# Substitutions in a minibinder against a pyridoxamine 5'-phosphate oxidase domain protein

Our target was a pyridoxamine 5'-phosphate oxidase N-terminal domain-containing protein from the Terrabacteria group.

Target sequence: MTLTTAEVWDAIANDGMFGVLAFVNRRGEARSVGVIYVTHDRSLLISTARDTWKVRHTAANPNVSMTITFPKRVPFLPFIRIPAATITFSGTAEILDVPDAPFEATRKLLRGLDFEGEPIDDHVIIRVTPRGDFVTYGIGMPITQMRSPEKARDRVPSGTTVNEPTTA

Starting minibinder: MTVKEIVAINRAGARALIDYLDENPDEDLRDDQDTLKQLAKLYMVFLSEALAAGVSKKELLKIVQHLSDAFEDALAFYGEQVAIKNQ

A model of the two together, with the target as the first chain:
């Protein structure tokens, strides 16, 4: 059974929280960092300190990829290794000042913190818009079936390429 | 234990993580430390929202489990980055 675009976005929005952001530095070297995100309008929003490598390098080169991980809950069975479910995609990063980011989503990211204690100018939002397809592993599957990679893997359009020019 | 008490304990844990990271900065792992602090902040937000919404103890424990799962992944990834740094 093939996942739909809506089902994959629902998983990203509701079941995941942590992912790995991959980007390229100015020397052409790949870098990976862990990030947390919220979703908004089929994009992922990452709140981060301005003075970080992920901000510097994605500002200079917006081509990124992400892998979102989905922990599997299992009764303690110490003799069994359980693969995590994942969603992987390429995307385009944009750096937004906090006031320019979508207000409701930004509020969720920062609401639990005392803004008066941390200058808003020290933070930015990275907006990652997926490009092309999601590649999924193990989404919506029982843990026991995830040991069969060909059954666990799927490829699903992200639904974010609607702005391509149409030639009449 | 009441919903309010569960929230208070878990918020205290999140604050402790933030304080530890602020007291033990690692310039090489600044990005990953920033991520752990951001996760702790979101944990506090989700717990506060659940308390304000008057959710049941059952629903609160689901939120705690979801957040704890995310922390497990984030901490494992951070530990891997520390190991790579020390090579």
């Amino acid at each position: 059974m093939t996942l739909t675009t809506a089902e994959v976005w629902d998983a990203i929005a509701n079941d995941g929280m942590f992912g790995v952001l991959a980007f390229v530095n100015r020397r052409g070297e790949a870098r990976s960092v862990g990030v947390i995100y919220v979703t908004h309008d089929r994009s992922l929003l990452i709140s981060t300190a301005r003075d970080t490598w992920k901000v510097r390098h994605t500002a200079a080169n917006p081509n990124v990829s992400m892998t979102i991980t989905f922990p599997k809950r299992v009764p303690f069975l110490p003799f069994i290794r359980i693969p995590a479910a994942t969603i992987t995609f390429s995307g385009t990063a944009e750096i937004l000042d906090v006031p320019d980011a979508p207000f409701e989503a930004t509020r969720k990211l920062l609401r639990g913190l005392d803004f008066e204690g941390e200058p808003i100018d020290d933070h930015v939002i990275i907006r990652v818009t997926p490009r092309g397809d999601f590649v999924t592993y193990g989404i919506g599957m029982p843990i026991t079936q995830m040991r069969s990679p060909e059954k666990a893997r799927d490829r699903v359009p992200s639904g974010t390429t609607v702005n391509e020019p149409t030639t009449a | 234990m009441t919903v309010k008490e569960i929230v208070a304990i878990n918020r205290a844990g999140a604050r402790a993580l933030i304080d530890y990271l602020d007291e033990n900065p690692d310039e090489d792992l600044r990005d990953d430390q920033d991520t752990l602090k951001q996760l702790a902040k979101l944990y506090m937000v989700f717990l506060s929202e659940a308390l304000a919404a008057g959710v049941s103890k059952k629903e609160l424990l689901k939120i705690v489990q979801h957040l704890s799962d995310a922390f497990e992944d984030a901490l494992a990834f951070y530990g891997e980055q520390v190991a790579i740094k020390n090579q």

Every structure and binding outcome here was predicted, and none was measured.

## F46D

Let's begin in the binder's second helix, where F46 rested against the target's M17. In silico, replacing it with aspartate raised affinity, and this mutant became the reference, the best design so far and the basis for the next substitution. D46 formed a salt bridge with target R111, while binder E49 lost its own. A polar side chain may have suited this charged neighborhood better than phenylalanine.

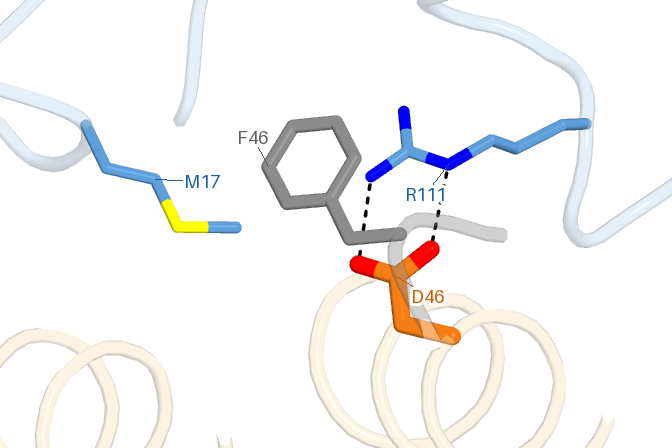
F46D beside target M17 and R111, with the old side chain in gray, the new one in orange and target residues in blue. The close-ups each come from a single predicted structure, whose polar contacts are dashed; the text counts only contacts that most of the models share.

## D46Y

Next, tyrosine replaced that aspartate, the partner of target R111. The model said the interface was about as strong as before, so D46 stayed. Y46 lay against target M17 and K108, and this packing perhaps made up for the lost salt bridge. Notice that a negative charge was apparently not essential here.

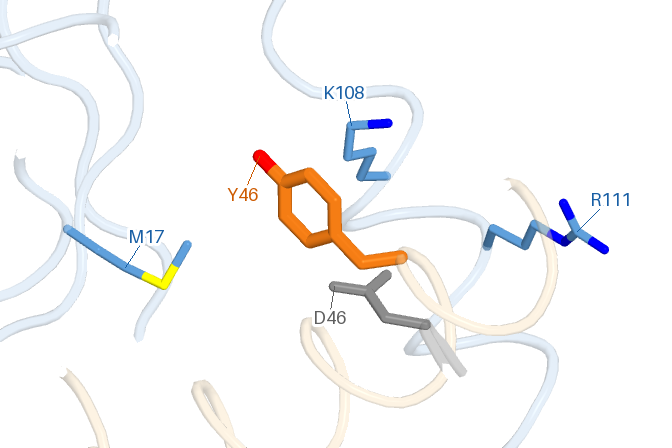
D46Y with target M17, K108 and R111.

## Q65K

In the binder's third helix, Q65 only grazed target R73. With lysine in its place, predicted binding held steady, and the reference was unchanged. K65 found no lasting partner, suggesting that this position contributed little either way.

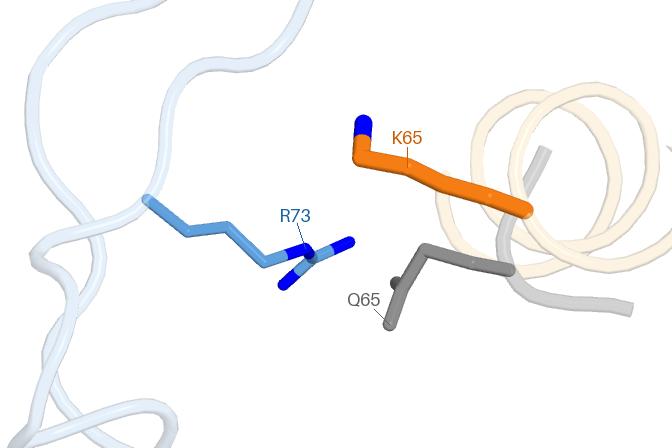
Q65K near target R73.

## D69L

One turn along, binder D69 touched target P71 and formed a salt bridge with R73. Once it became leucine, the computed interaction was about as favorable as in the reference, which kept D69. Leucine leaned on both target residues, and that contact, along with shifts elsewhere, may have offset the missing charge pair.

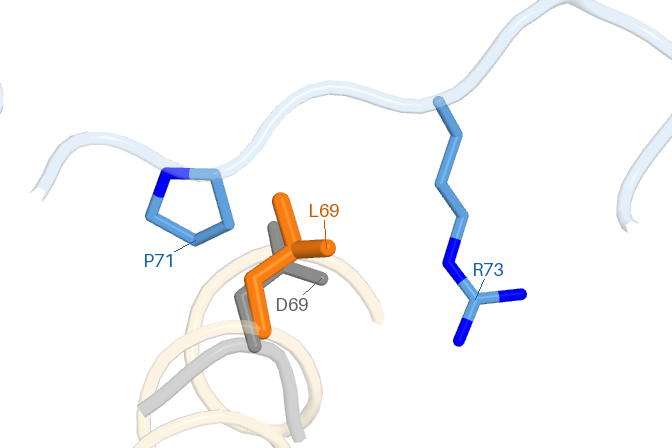
D69L with target P71 and R73.

## D32R

Back in helix 2, arginine replaced binder D32, which hydrogen-bonded to the backbone of target G34. The prediction classed this mutant as strongly affinity-reducing, and it was dropped. R32 made no stable contact, and binder E27 and R30 lost hydrogen bonds to the target, although binder Y78 gained one to G34. A long, positive side chain probably could not fit where the short acid met the backbone.

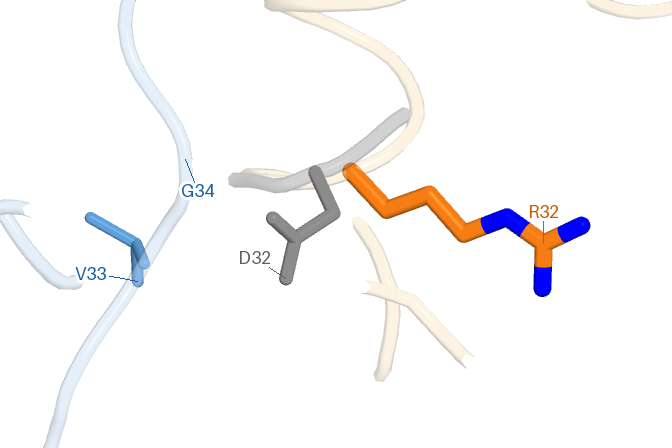
D32R with target V33 and G34.

## D28Y

Binder D28 sat in a loop and just brushed target W53. In silico, tyrosine here lowered affinity sharply, so the aspartate remained. Y28 had no steady hold on the target, and binder E27, R30 and D32 each lost a contact. The old residue's own contact hardly explained so large an effect; perhaps it had helped shape the loop that positioned those neighbors.

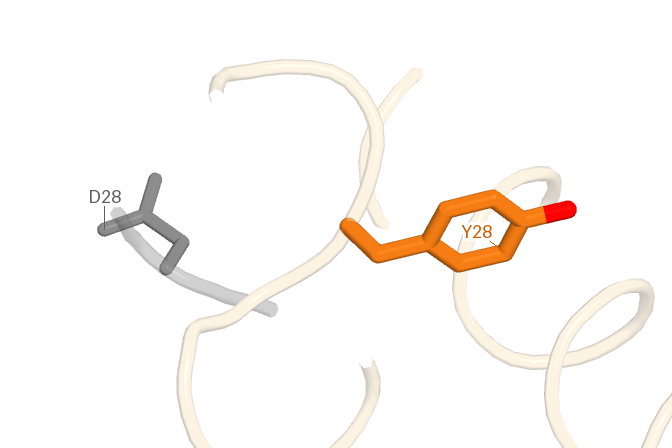
D28Y, with the old binder laid onto the new pose and no target residue close enough to draw.

## R11K

In the binder's first helix, lysine replaced R11, which lay at the very edge of contact with target F115. The model said this left the strength of the interface intact, and the reference stood. K11 made no consistent contact. Exchanging one positive residue for another at the periphery presumably changed little that mattered.

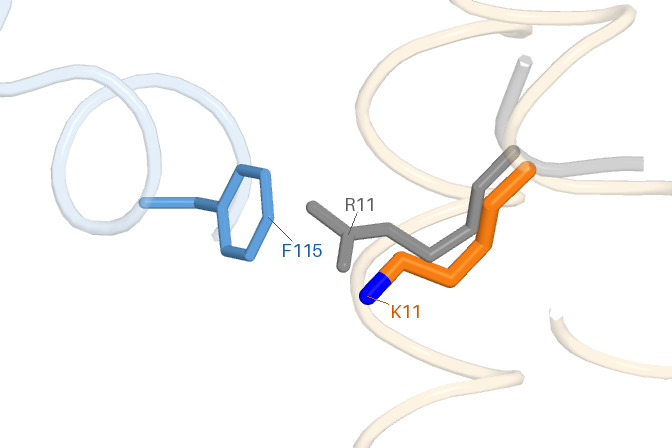
R11K near target F115.

## D31E

Now consider a much busier position. Binder D31, in helix 2, touched target V33, T52, W53 and K54, hydrogen-bonded to the backbone of the last two, and formed a salt bridge with K54. With glutamate there, predicted binding improved, and this mutant became the reference.

E31 kept the hydrogen bonds and the salt bridge but left V33. Binder T35 gained contact with target I36, while binder R30 lost its salt bridge to target D51. The extra methylene may have let the acid reach its partners more comfortably, though the contacts alone did not explain the gain.

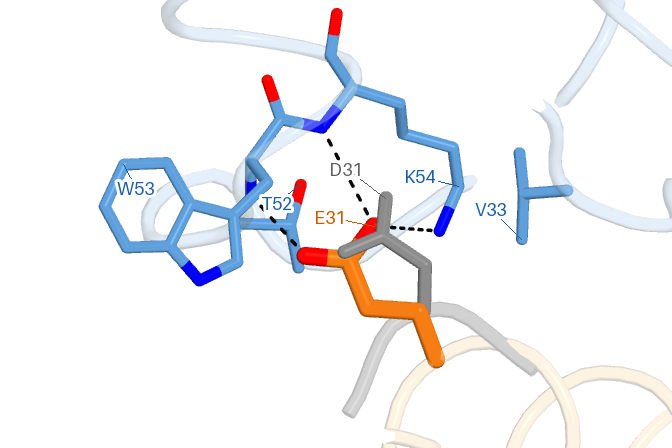
D31E with target V33, T52, W53 and K54.

## A74Y

In helix 3, the binder's small A74 sat against target F18. Once it became tyrosine, the modelled interaction was severely undermined, and alanine was retained. Y74 still touched F18 and also reached target G34. So why the loss? The ring was probably too bulky for a spot where the helix lay close to the target.

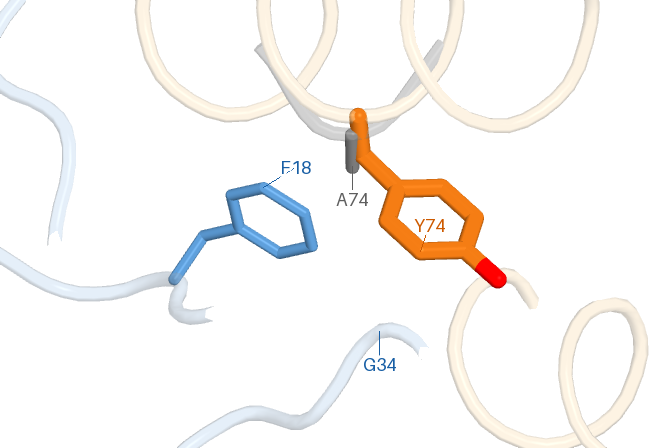
A74Y with target F18 and G34.

## K41Q

Glutamine then replaced binder K41, a helix 2 residue resting on target G112. This mutant was computed to be affinity-neutral and was not carried forward. Q41 kept that contact and added target E116, which suggested that the positive charge was dispensable.

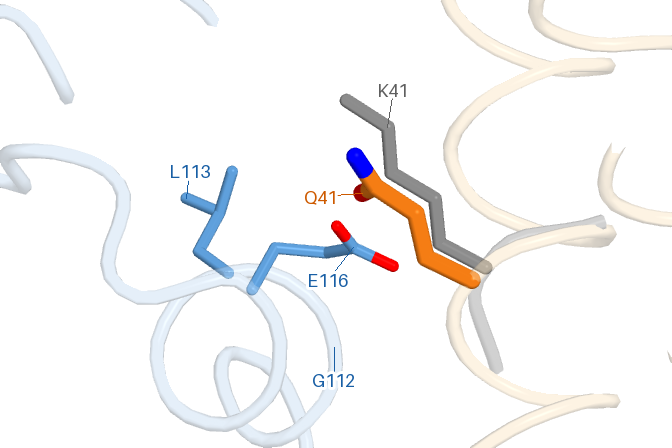
K41Q with target G112, L113 and E116.

## F77T

Binder F77, in helix 3, spread across the target's strands, touching F18, V20, S32, V33 and G34. In silico, substituting threonine caused a large drop in affinity, so phenylalanine stayed. T77 reached only F18. The small side chain most likely left bare a largely nonpolar patch that the ring had covered.

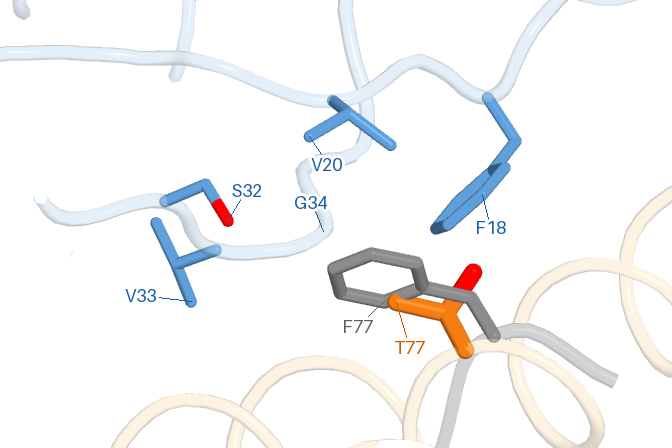
F77T with target F18, V20, S32, V33 and G34.

## A74L

Here leucine replaced binder A74, the neighbor of target F18. The model said this weakened the interface, and the mutant was set aside. L74 still met F18, but binder D32 lost contact with target V33. Taken with the heavier penalty for tyrosine, this suggested that the cost grew with side-chain size.

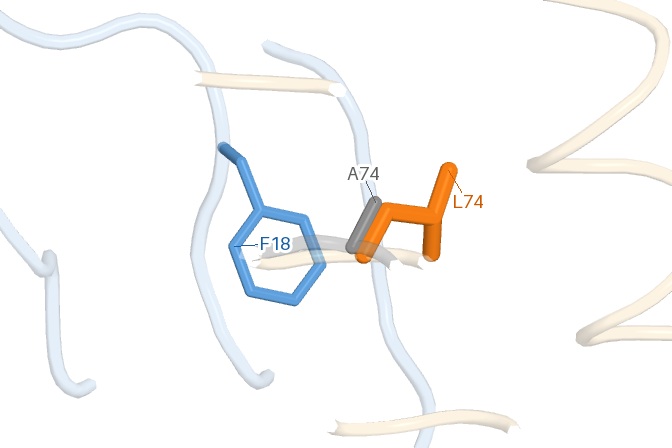
A74L beside target F18.

## L39A

In helix 2, binder L39 nestled against target M17 and I36. With alanine there, predicted binding weakened, and the reference kept leucine. A39 touched I36 but no longer reached M17, and it probably buried less hydrophobic surface.

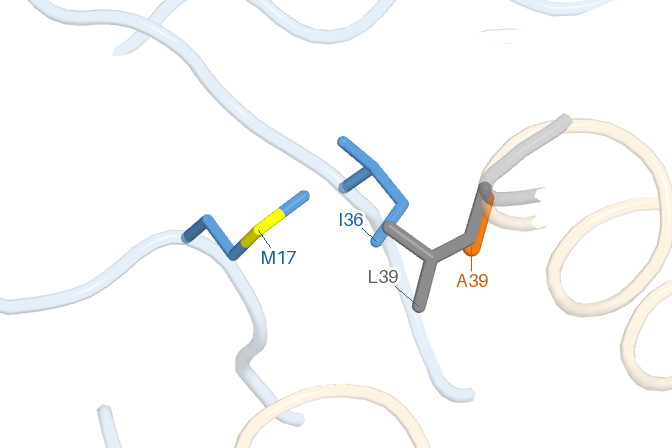
L39A with target M17 and I36.

## E31R

This substitution reversed the charge of binder E31, which touched target T52 and W53, bonded to the backbone of W53 and K54, and paired with K54's charge. Once arginine was in, the predicted interaction was badly undermined, and E31 was kept. The model could not place this binder with confidence, so we had no contacts to interpret. Plausibly, arginine repelled K54 and could not accept the backbone hydrogen bonds.

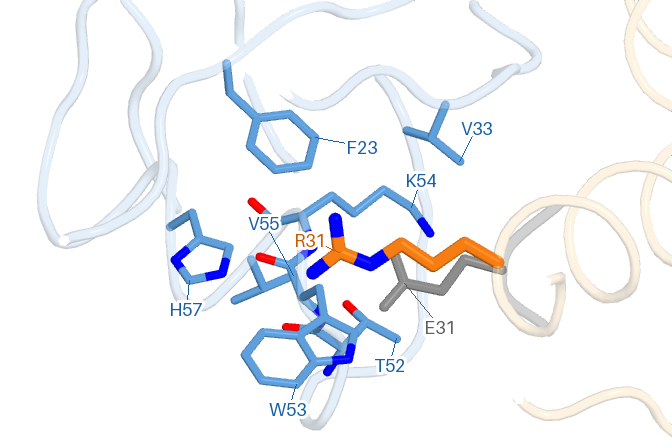
E31R laid onto the earlier design's pose, with target residues including V33, T52, W53 and K54.

## L39K

Lysine was next at binder L39, in place of the leucine lying on target M17 and I36. The prediction classed it as affinity-reducing, and the reference stood. K39 touched I36 and hydrogen-bonded to the backbone of M17, while binder L67 lost its contact with M17. The new bond probably did not repay the cost of putting a charge among hydrophobic side chains.

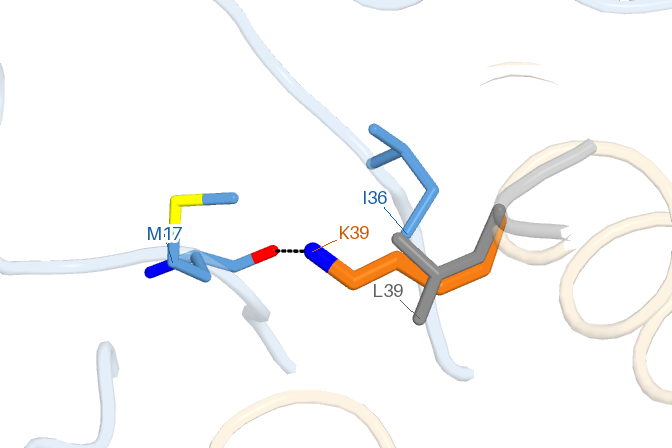
L39K with target M17 and I36.

## D73P

In helix 3, proline replaced binder D73, which touched target F18 and P71 and hydrogen-bonded to T69. In silico, affinity rose, and this mutant became the reference. P73 packed against all three residues; binder E72 also reached target P71, while binder L39 lost target M17. Proline often disrupts a helix, but here its compact, nonpolar ring may have suited the surface better than a charged aspartate.

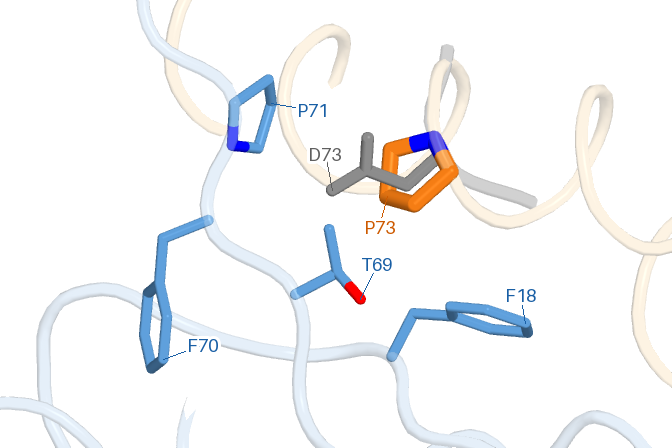
D73P with target F18, T69, F70 and P71.

## E31I

Isoleucine replaced binder E31, which still lay against target T52, W53 and K54 with its backbone hydrogen bonds and salt bridge. The model said the interface was greatly weakened, so glutamate stayed. I31 touched target V33, T52 and W53 but made none of those polar bonds. As with arginine, the likely lesson was that this site needed an acid.

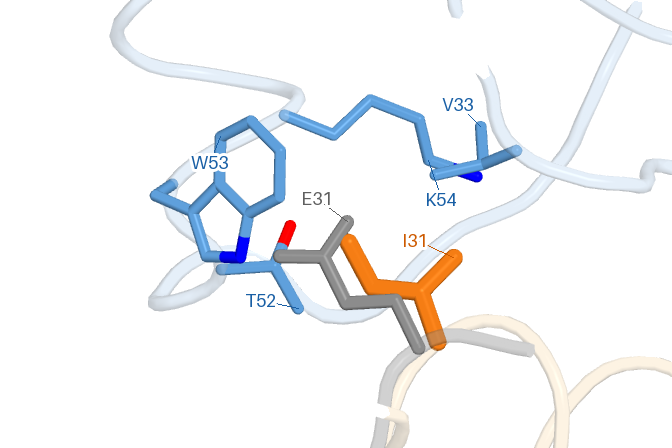
E31I with target V33, T52, W53 and K54.

## F46D, D31E and D73P together

The best design carried these three substitutions. Its predicted binding was far better than that of the starting design, and its interface was modelled with confidence.

Final sequence: MTVKEIVAINRAGARALIDYLDENPDEDLREDQDTLKQLAKLYMVDLSEALAAGVSKKELLKIVQHLSDAFEPALAFYGEQVAIKNQ

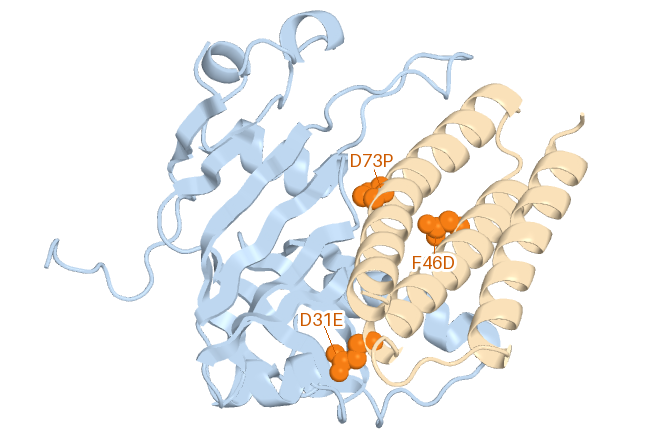
The whole final complex, with the target in pale blue, the binder in pale orange and side chains that differ from the start as orange spheres.

So what did this target want from a binder? In helix 2, the predictions favored an acid at position 31, glutamate over aspartate, to engage target W53 and K54. They also favored aspartate at 32 against the backbone of target G34, and leucine at 39 against target I36. At binder position 46, near target R111, aspartate was preferred to phenylalanine, and tyrosine did about as well as aspartate.

In helix 3, the predictions favored a close, nonpolar fit around target F18, with proline at 73, a small alanine at 74 and a broad phenylalanine ring at 77. Binder positions 11, 41, 65 and 69 each tolerated the one substitution tried. The changes to avoid, according to the model, were removing the acid at 31, putting arginine at 32 or tyrosine at loop position 28, adding bulk at 74, shrinking 39 or 77, and placing a positive charge at 39.